# Mutating a minibinder against 6-carboxy-5,6,7,8-tetrahydropterin synthase

The target is 6-carboxy-5,6,7,8-tetrahydropterin synthase from a Planctomycetaceae bacterium.

Target sequence: MAYLVSREIEFCYGHRLPDHGGKCRFLHGHNGRVEITIASEKLDPNGMVLDFGEIRSGIEKWIDEELDHHTLLFHGDPLVPLLKEAGQKVVVMETIPTAENIAQFIFQKGGEMGLRVVQVRVWETSRNSAVYSAEN

Starting binder: GLEDLSPEELAEAREMARRAVRTMDLYFAAMARARAEYGSGRPVTEDDEFLFIDPEDRAELERLLQ

Predicted structure:
Amino acid sequence: MAYLVSREIEFCYGHRLPDHGGKCRFLHGHNGRVEITIASEKLDPNGMVLDFGEIRSGIEKWIDEELDHHTLLFHGDPLVPLLKEAGQKVVVMETIPTAENIAQFIFQKGGEMGLRVVQVRVWETSRNSAVYSAEN
Amino acid sequence: GLEDLSPEELAEAREMARRAVRTMDLYFAAMARARAEYGSGRPVTEDDEFLFIDPEDRAELERLLQ
Repeated sequence: MAYLVSREIEFCYGHRLPDHGGKCRFLHGHNGRVEITIASEKLDPNGMVLDFGEIRSGIEKWIDEELDHHTLLFHGDPLVPLLKEAGQKVVVMETIPTAENIAQFIFQKGGEMGLRVVQVRVWETSRNSAVYSAEN
Repeated sequence: GLEDLSPEELAEAREMARRAVRTMDLYFAAMARARAEYGSGRPVTEDDEFLFIDPEDRAELERLLQ
């Protein structure tokens, strides 16, 4: 059994699906948000999973500095060198930058920062979201 | 990379990049206006996707996405 805490973080980004047959082949943006869920089997002496300030100063700060207002592109996308040359802020991903893969990207980063992340949800719109989860 | 593209493919990629720069400049300017008006914690609904893009910018954005 575990205690869970979550934090929502707003970030806007651009992306495209380079081999898509439709409109997603063109660069477009979302005012997205991400919910990061962290687990612990025990509480600290103050009765918390962790201080939410640790989330703000860690993974949230990274999102604000490295993802927010950035363009997320697959590494094989020819736009990568062209947008970088044009001075755009680009994040190069090893996978196609779908909401699913962005959720996994953030999940992995949280783990690298020492957080026991068990779920990441990314909303592209108010109603459309994707989840990457450690459980099943 | 770029060196693997035919001259025609490279010209298309450069045109897409030029359009992409303008597209993202318009979009990020709209998001800055939304955050200034509503604050950073206010979610944007799917019906709101273009509310923060003023009409002239929206028309240009739609043209750029064709």

None of these binders has been made or assayed, so every structure and binding effect is a computed prediction.

## L2H+R14F+M16L+F28V

This variant shows far poorer predicted binding. Originally, binder L2 rests on target P78, P81 and L82, while R14 meets target L82 and forms a salt bridge with E85. Binder M16 lies against target R25, and F28 against target C12, Y13 and H69. The mutant has no reliable pose, so the damage cannot be traced to one mutation.

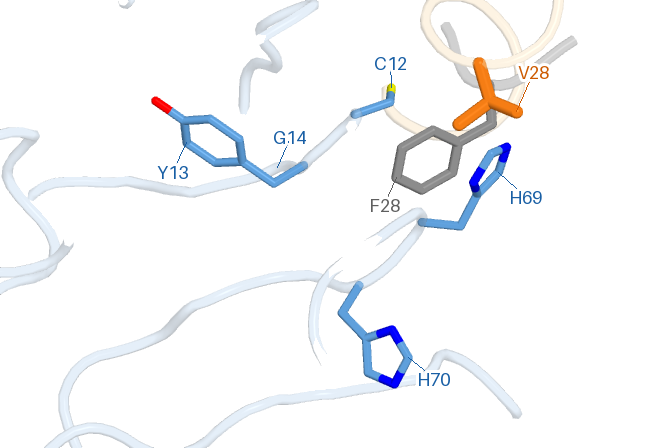
F28V near target C12, Y13, H69 and H70, with the old side chain gray, the new one orange and target residues blue. Throughout, dashed lines are the polar contacts of just the one model drawn; the text follows the consensus of the predictions, so the two can differ.

## E49V

I'd call E49V a predicted winner for binding the target. Neither side chain at this position in binder helix 2 holds a steady target contact. Binder F28 newly reaches target H70, but why removing this negative charge helps is unclear. E49V enters the working design.

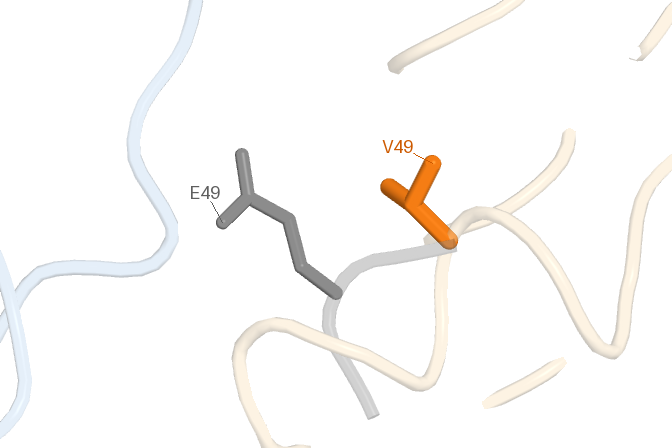
E49V, with the old binder laid onto the new pose and no target residue close enough to draw.

## F28Y

Once F28Y is in the sequence, affinity is expected to be lower. The added hydroxyl lets this helix 1 residue hydrogen-bond to the backbone of target H70. Its ring keeps target C12 and H69 but loses packing against Y13 and H70. In this background, the bond may not repay that loss, and F28 stays.

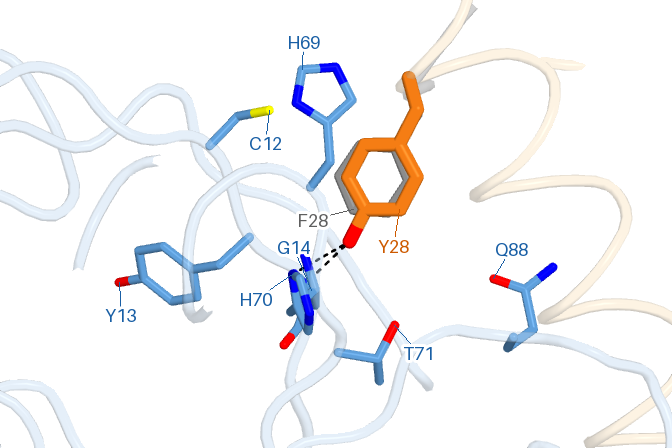
F28Y among target C12, Y13, H69, H70 and T71.

## A20E+Y27E+F28L+P43K

This variant shows much poorer modelled binding and no trustworthy pose. In the working design, binder A20 touches target L27 and L83, and P43 grazes target E10. Binder Y27 covers target G29 and H30 and hydrogen-bonds to the H30 and N31 backbone, while F28 sits against target C12, Y13, H69 and H70. Removing both rings and placing a charge beside leucines are plausible costs, though neither is isolated.

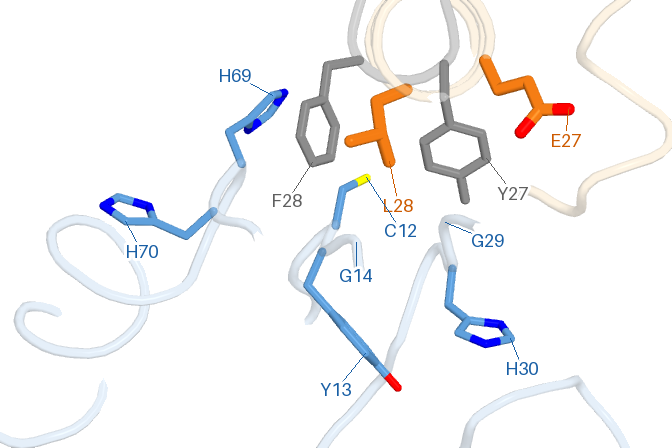
F28L and Y27E near target C12, Y13, G29, H30 and H69.

## F28Y+R58K

I'd call F28Y+R58K a loser in the binding predictions. Binder Y28 hydrogen-bonds to the backbone of target H69 and H70, yet again gives up packing against Y13 and H70. Binder D25 also loses its hydrogen bond to target Q88. Position 58 in binder helix 3 has no lasting contact as either residue, and the lysine does not rescue the tyrosine.

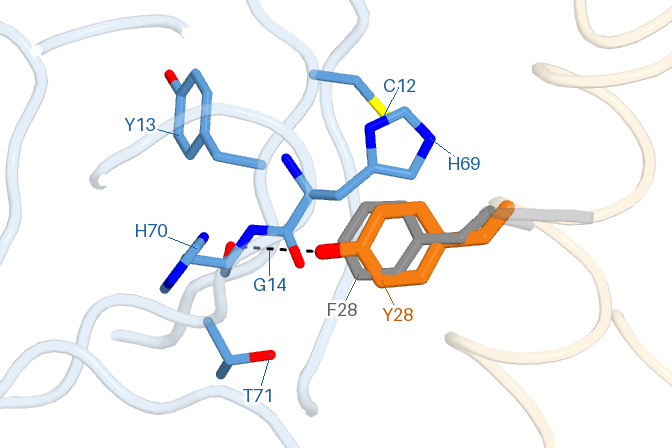
F28Y beside target Y13, H69, H70 and T71.

## A20G+L65Y

With A20G+L65Y in the sequence, predicted affinity is higher. Binder position 20 goes from contacting target L27 and L83 to merely brushing L27, while binder V21 picks up target L83. In helix 3, L65 leans on target H28, whereas Y65 lies against target F26. Aromatic packing may help, as may the room glycine leaves, but their shares are unknown. Both join the working design.

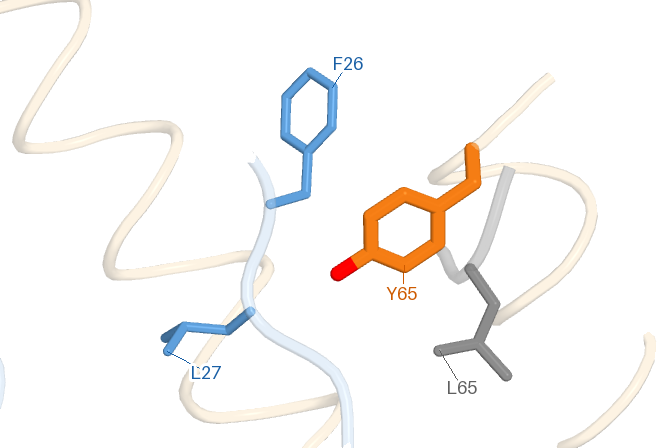
L65Y near target F26 and L27, with the old binder laid onto the new pose.

## Y27H+F28Y

The Y27H+F28Y variant shows essentially unchanged predicted binding. Binder H27 keeps target G29 and hydrogen-bonds to N31, but lacks the tyrosine's packing against C12 and H30 and its backbone bonds. Binder Y28 retains only target C12 and H69. Meanwhile, binder Y65 moves from target F26 to H28 and bonds to the G29 backbone. Gains and losses may cancel, and the pair is not kept.

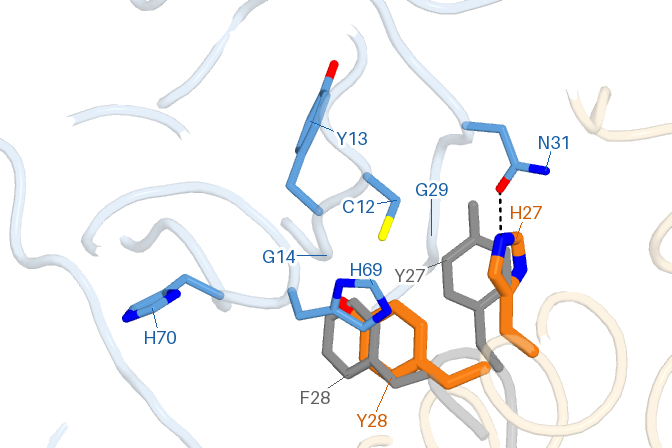
F28Y and Y27H near target C12, G29, N31 and H69.

## A13Q

I'd call A13Q neutral for predicted binding. The longer, polar side chain in binder helix 1 keeps alanine's contact with target P78 and adds a hydrogen bond to target R16. Binder L5 also reaches P78, but the salt bridge from binder E12 to target R25 disappears, perhaps offsetting the gains. A13 stays.

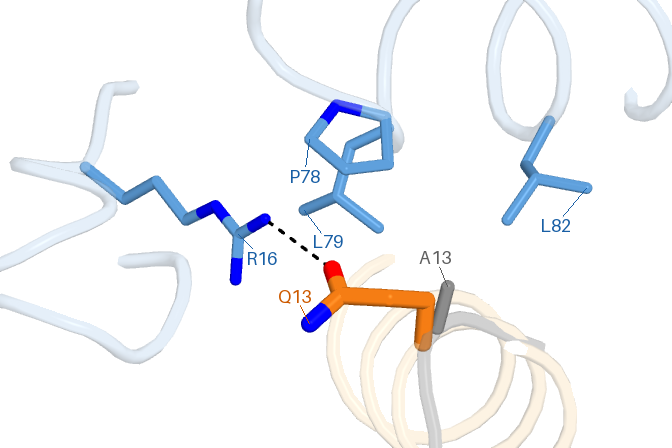
A13Q near target R16, P78, L79 and L82.

## R14H+G20L+R35V+E46A

Once these mutations are in, computed affinity is far lower, and no dependable pose remains. Beforehand, binder R14 lies against target L82 and R35 pairs with target D68. Binder G20 only skims target L27, as E46 does target G29, H30, N31 and E124. Losing the salt bridge or crowding position 20 could hurt, but the causes cannot be separated.

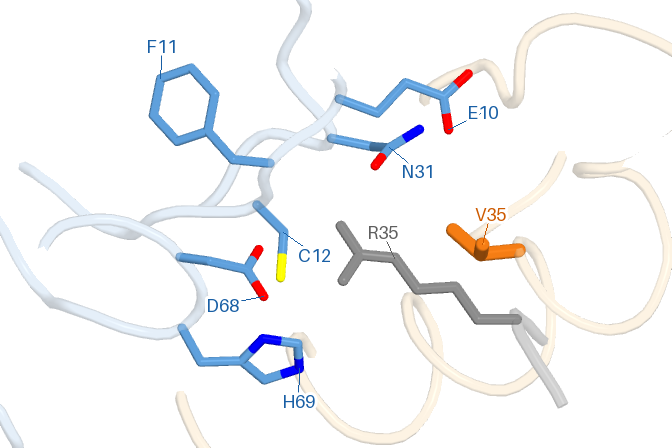
R35V near target E10, D68 and H69.

## A32G

The A32G variant shows about the same modelled binding. Binder A32 in helix 1 makes only glancing contact with target H69, and glycine loses even that. The methyl group seems to contribute little, and the working design keeps alanine.

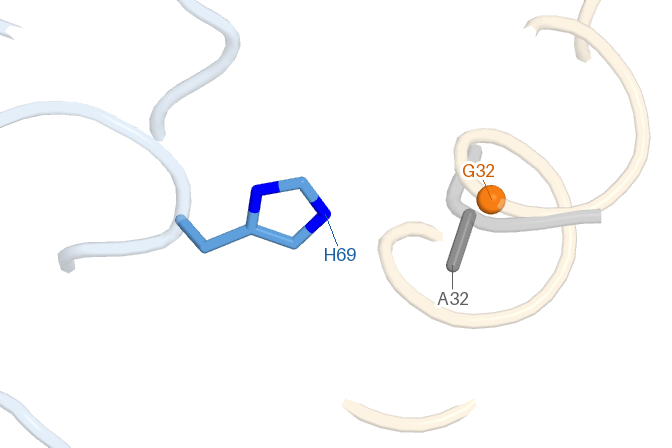
A32G beside target H69.

## V44I

I'd expect V44I to be neutral for binding the target. This binder loop residue hydrogen-bonds to target N31 through its own backbone as either valine or isoleucine, which probably explains why an extra carbon matters little. V44 stays.

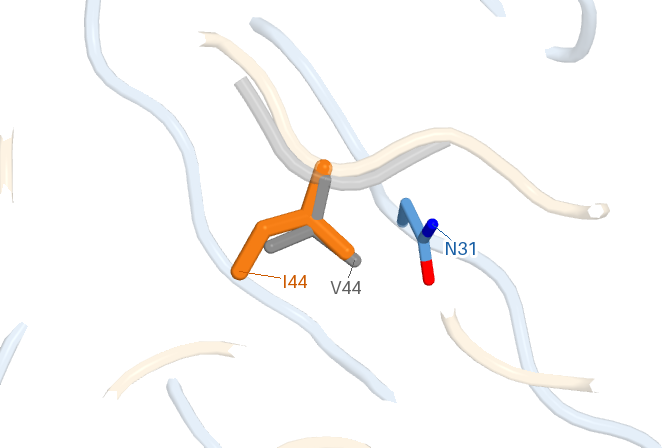
V44I beside target N31.

## A13L+T23I+Y27M+R35P

With this set in the sequence, predicted affinity is much lower. Binder L13 adds target L79 to its P78 contact, and position 23 remains marginal, grazing target L27 and now H28. Binder M27 only brushes target G29, forfeiting the tyrosine's packing and backbone bonds. Binder P35 loses the salt bridge to target D68 and may distort helix 1, since proline cannot donate a backbone hydrogen bond. Those last two mutations are the likeliest culprits, though neither is tried alone.

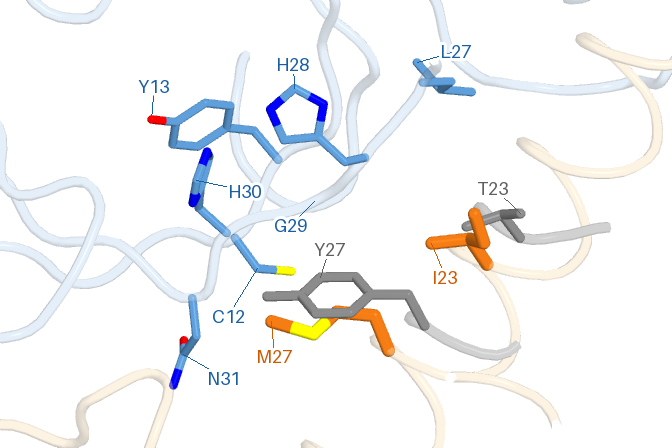
Y27M and T23I near target L27, H28, G29, H30 and N31.

## D25T+Y27H+F28Y+I53T

This variant shows better predicted binding. Binder T25 gives up aspartate's hydrogen bond to target Q88, and loop position 53 stays out of steady contact. Binder H27 touches target G29 and bonds to N31, while Y65 again shifts to target H28 and the G29 backbone.

Binder Y28 now keeps its ring against target C12, Y13 and H69. It also hydrogen-bonds to the backbone of target G14, H70 and T71, to the T71 side chain and, through its own backbone, to H69. Since Y27H+F28Y alone is neutral, D25T, I53T or both appear to matter, perhaps by letting the tyrosine seat fully. All four enter the working design.

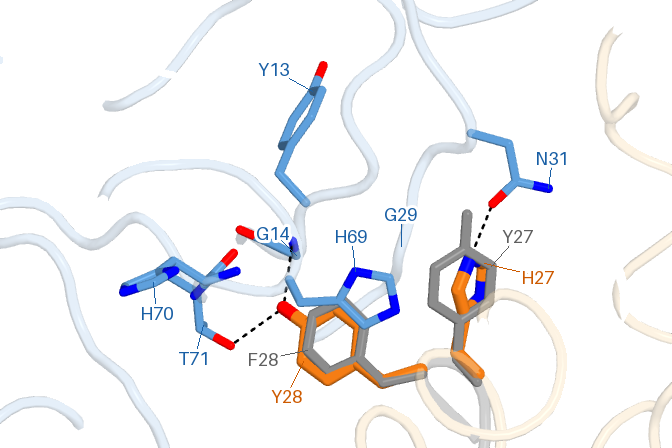
F28Y and Y27H near target Y13, G14, N31, H70 and T71.

## A17I

I'd call A17I a heavy loser for predicted binding. Binder A17 touches target L82, and isoleucine extends to L79 and L83 as well. However, binder L2 loses target P78, R14 loses L82 and M16 loses L79. The branched side chain probably wedges helix 1 away from the target helix. A17 stays.

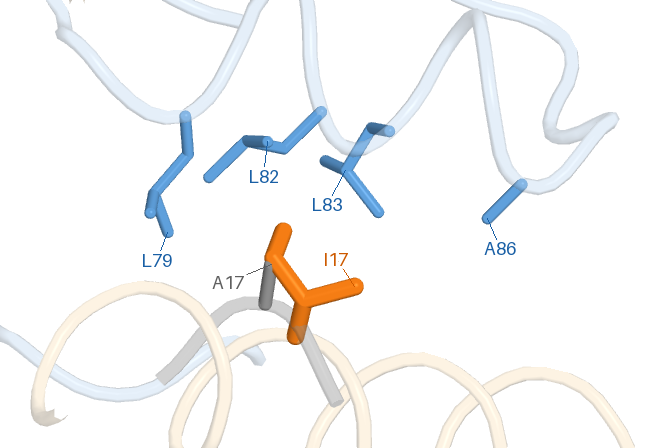
A17I against target L79, L82, L83 and A86.

## M24V+Y28H

Once M24V+Y28H is in the sequence, affinity is expected to fall. Flexible binder M24 spans target G14, L27, H28 and G29, while the shorter valine makes only light contacts. Histidine at binder position 28 preserves the ring packing but loses the hydrogen bonds to target G14, H70 and T71. Binder H27 and T45 also lose their bonds to target N31. Either shortening could be responsible, and neither is kept.

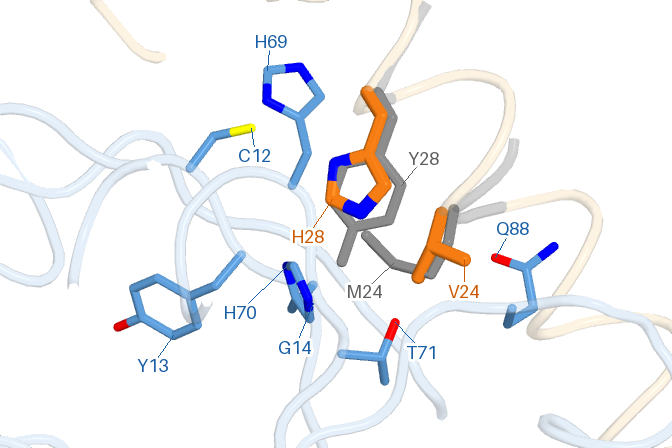
Y28H and M24V near target Y13, G14, H70, T71 and Q88.

## Y65L

The Y65L variant shows far poorer computed binding. Binder Y65 lies against target H28 and hydrogen-bonds to the G29 backbone, whereas leucine makes no steady contact. Binder R19 also loses target F26, and H27 and T45 lose their bonds to target N31. A new salt bridge from binder R35 to target E10 does not compensate. This lone reversion suggests that the tyrosine anchors helix 3, and Y65 stays.

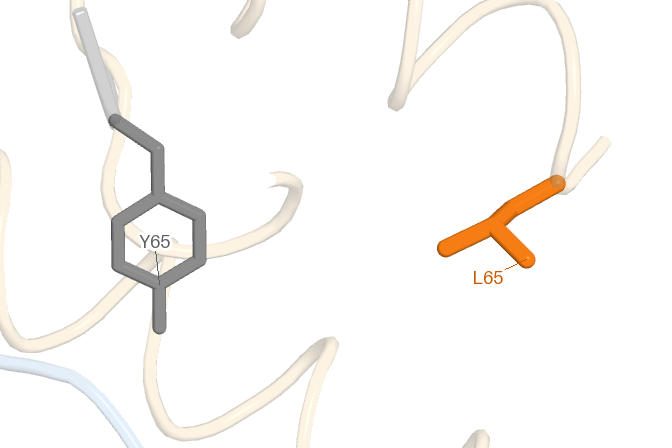
Y65L, with the old binder laid onto the new pose and no target residue near enough to draw.

## The final design

The best design carries A20G+D25T+Y27H+F28Y+E49V+I53T+L65Y. It has a confidently modelled interface and is predicted to bind far better than the start.

Final binder: GLEDLSPEELAEAREMARRGVRTMTLHYAAMARARAEYGSGRPVTEDDVFLFTDPEDRAELERLYQ

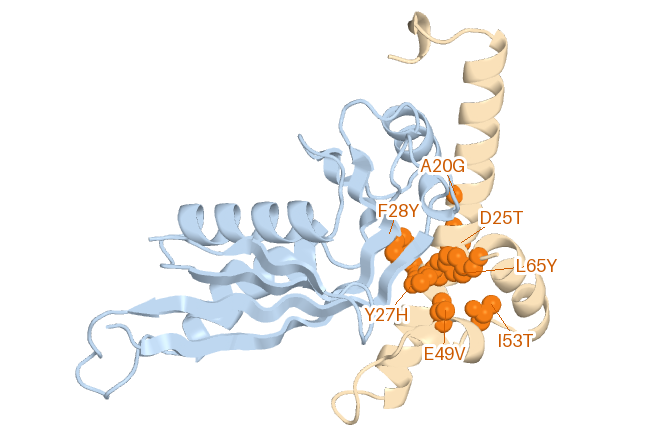
The whole final complex, with the target pale blue, the binder pale orange and side chains that differ from the start as orange spheres.

## What the target wants

The predictions favor a binder whose helix 1 carries most of the interface, supported by tyrosine at position 65 against target H28 and G29. Binder position 28 suits a six-membered aromatic ring against target C12, Y13 and H69. Tyrosine features in a gain only alongside D25T+Y27H+I53T, where it keeps that packing and bonds to target G14, H70 and T71. Binder position 27 suits a hydrogen-bonding ring near target G29 and N31, and position 24 appears to need methionine's reach.

Facing the target's leucines, the predictions favor small binder residues: alanine at 17 and, less certainly, glycine at 20. Binder E12 and R35 supply charges opposite target R25 and D68, though neither is mutated alone. V49 is favored for reasons the contacts leave open, while modest changes at binder positions 13, 32 and 44 make little difference.

Avoid bulk at binder position 17 and a return to leucine at 65. Be wary of removing the rings at 27 and 28 or replacing R35, since every combination that does so is predicted to bind far worse.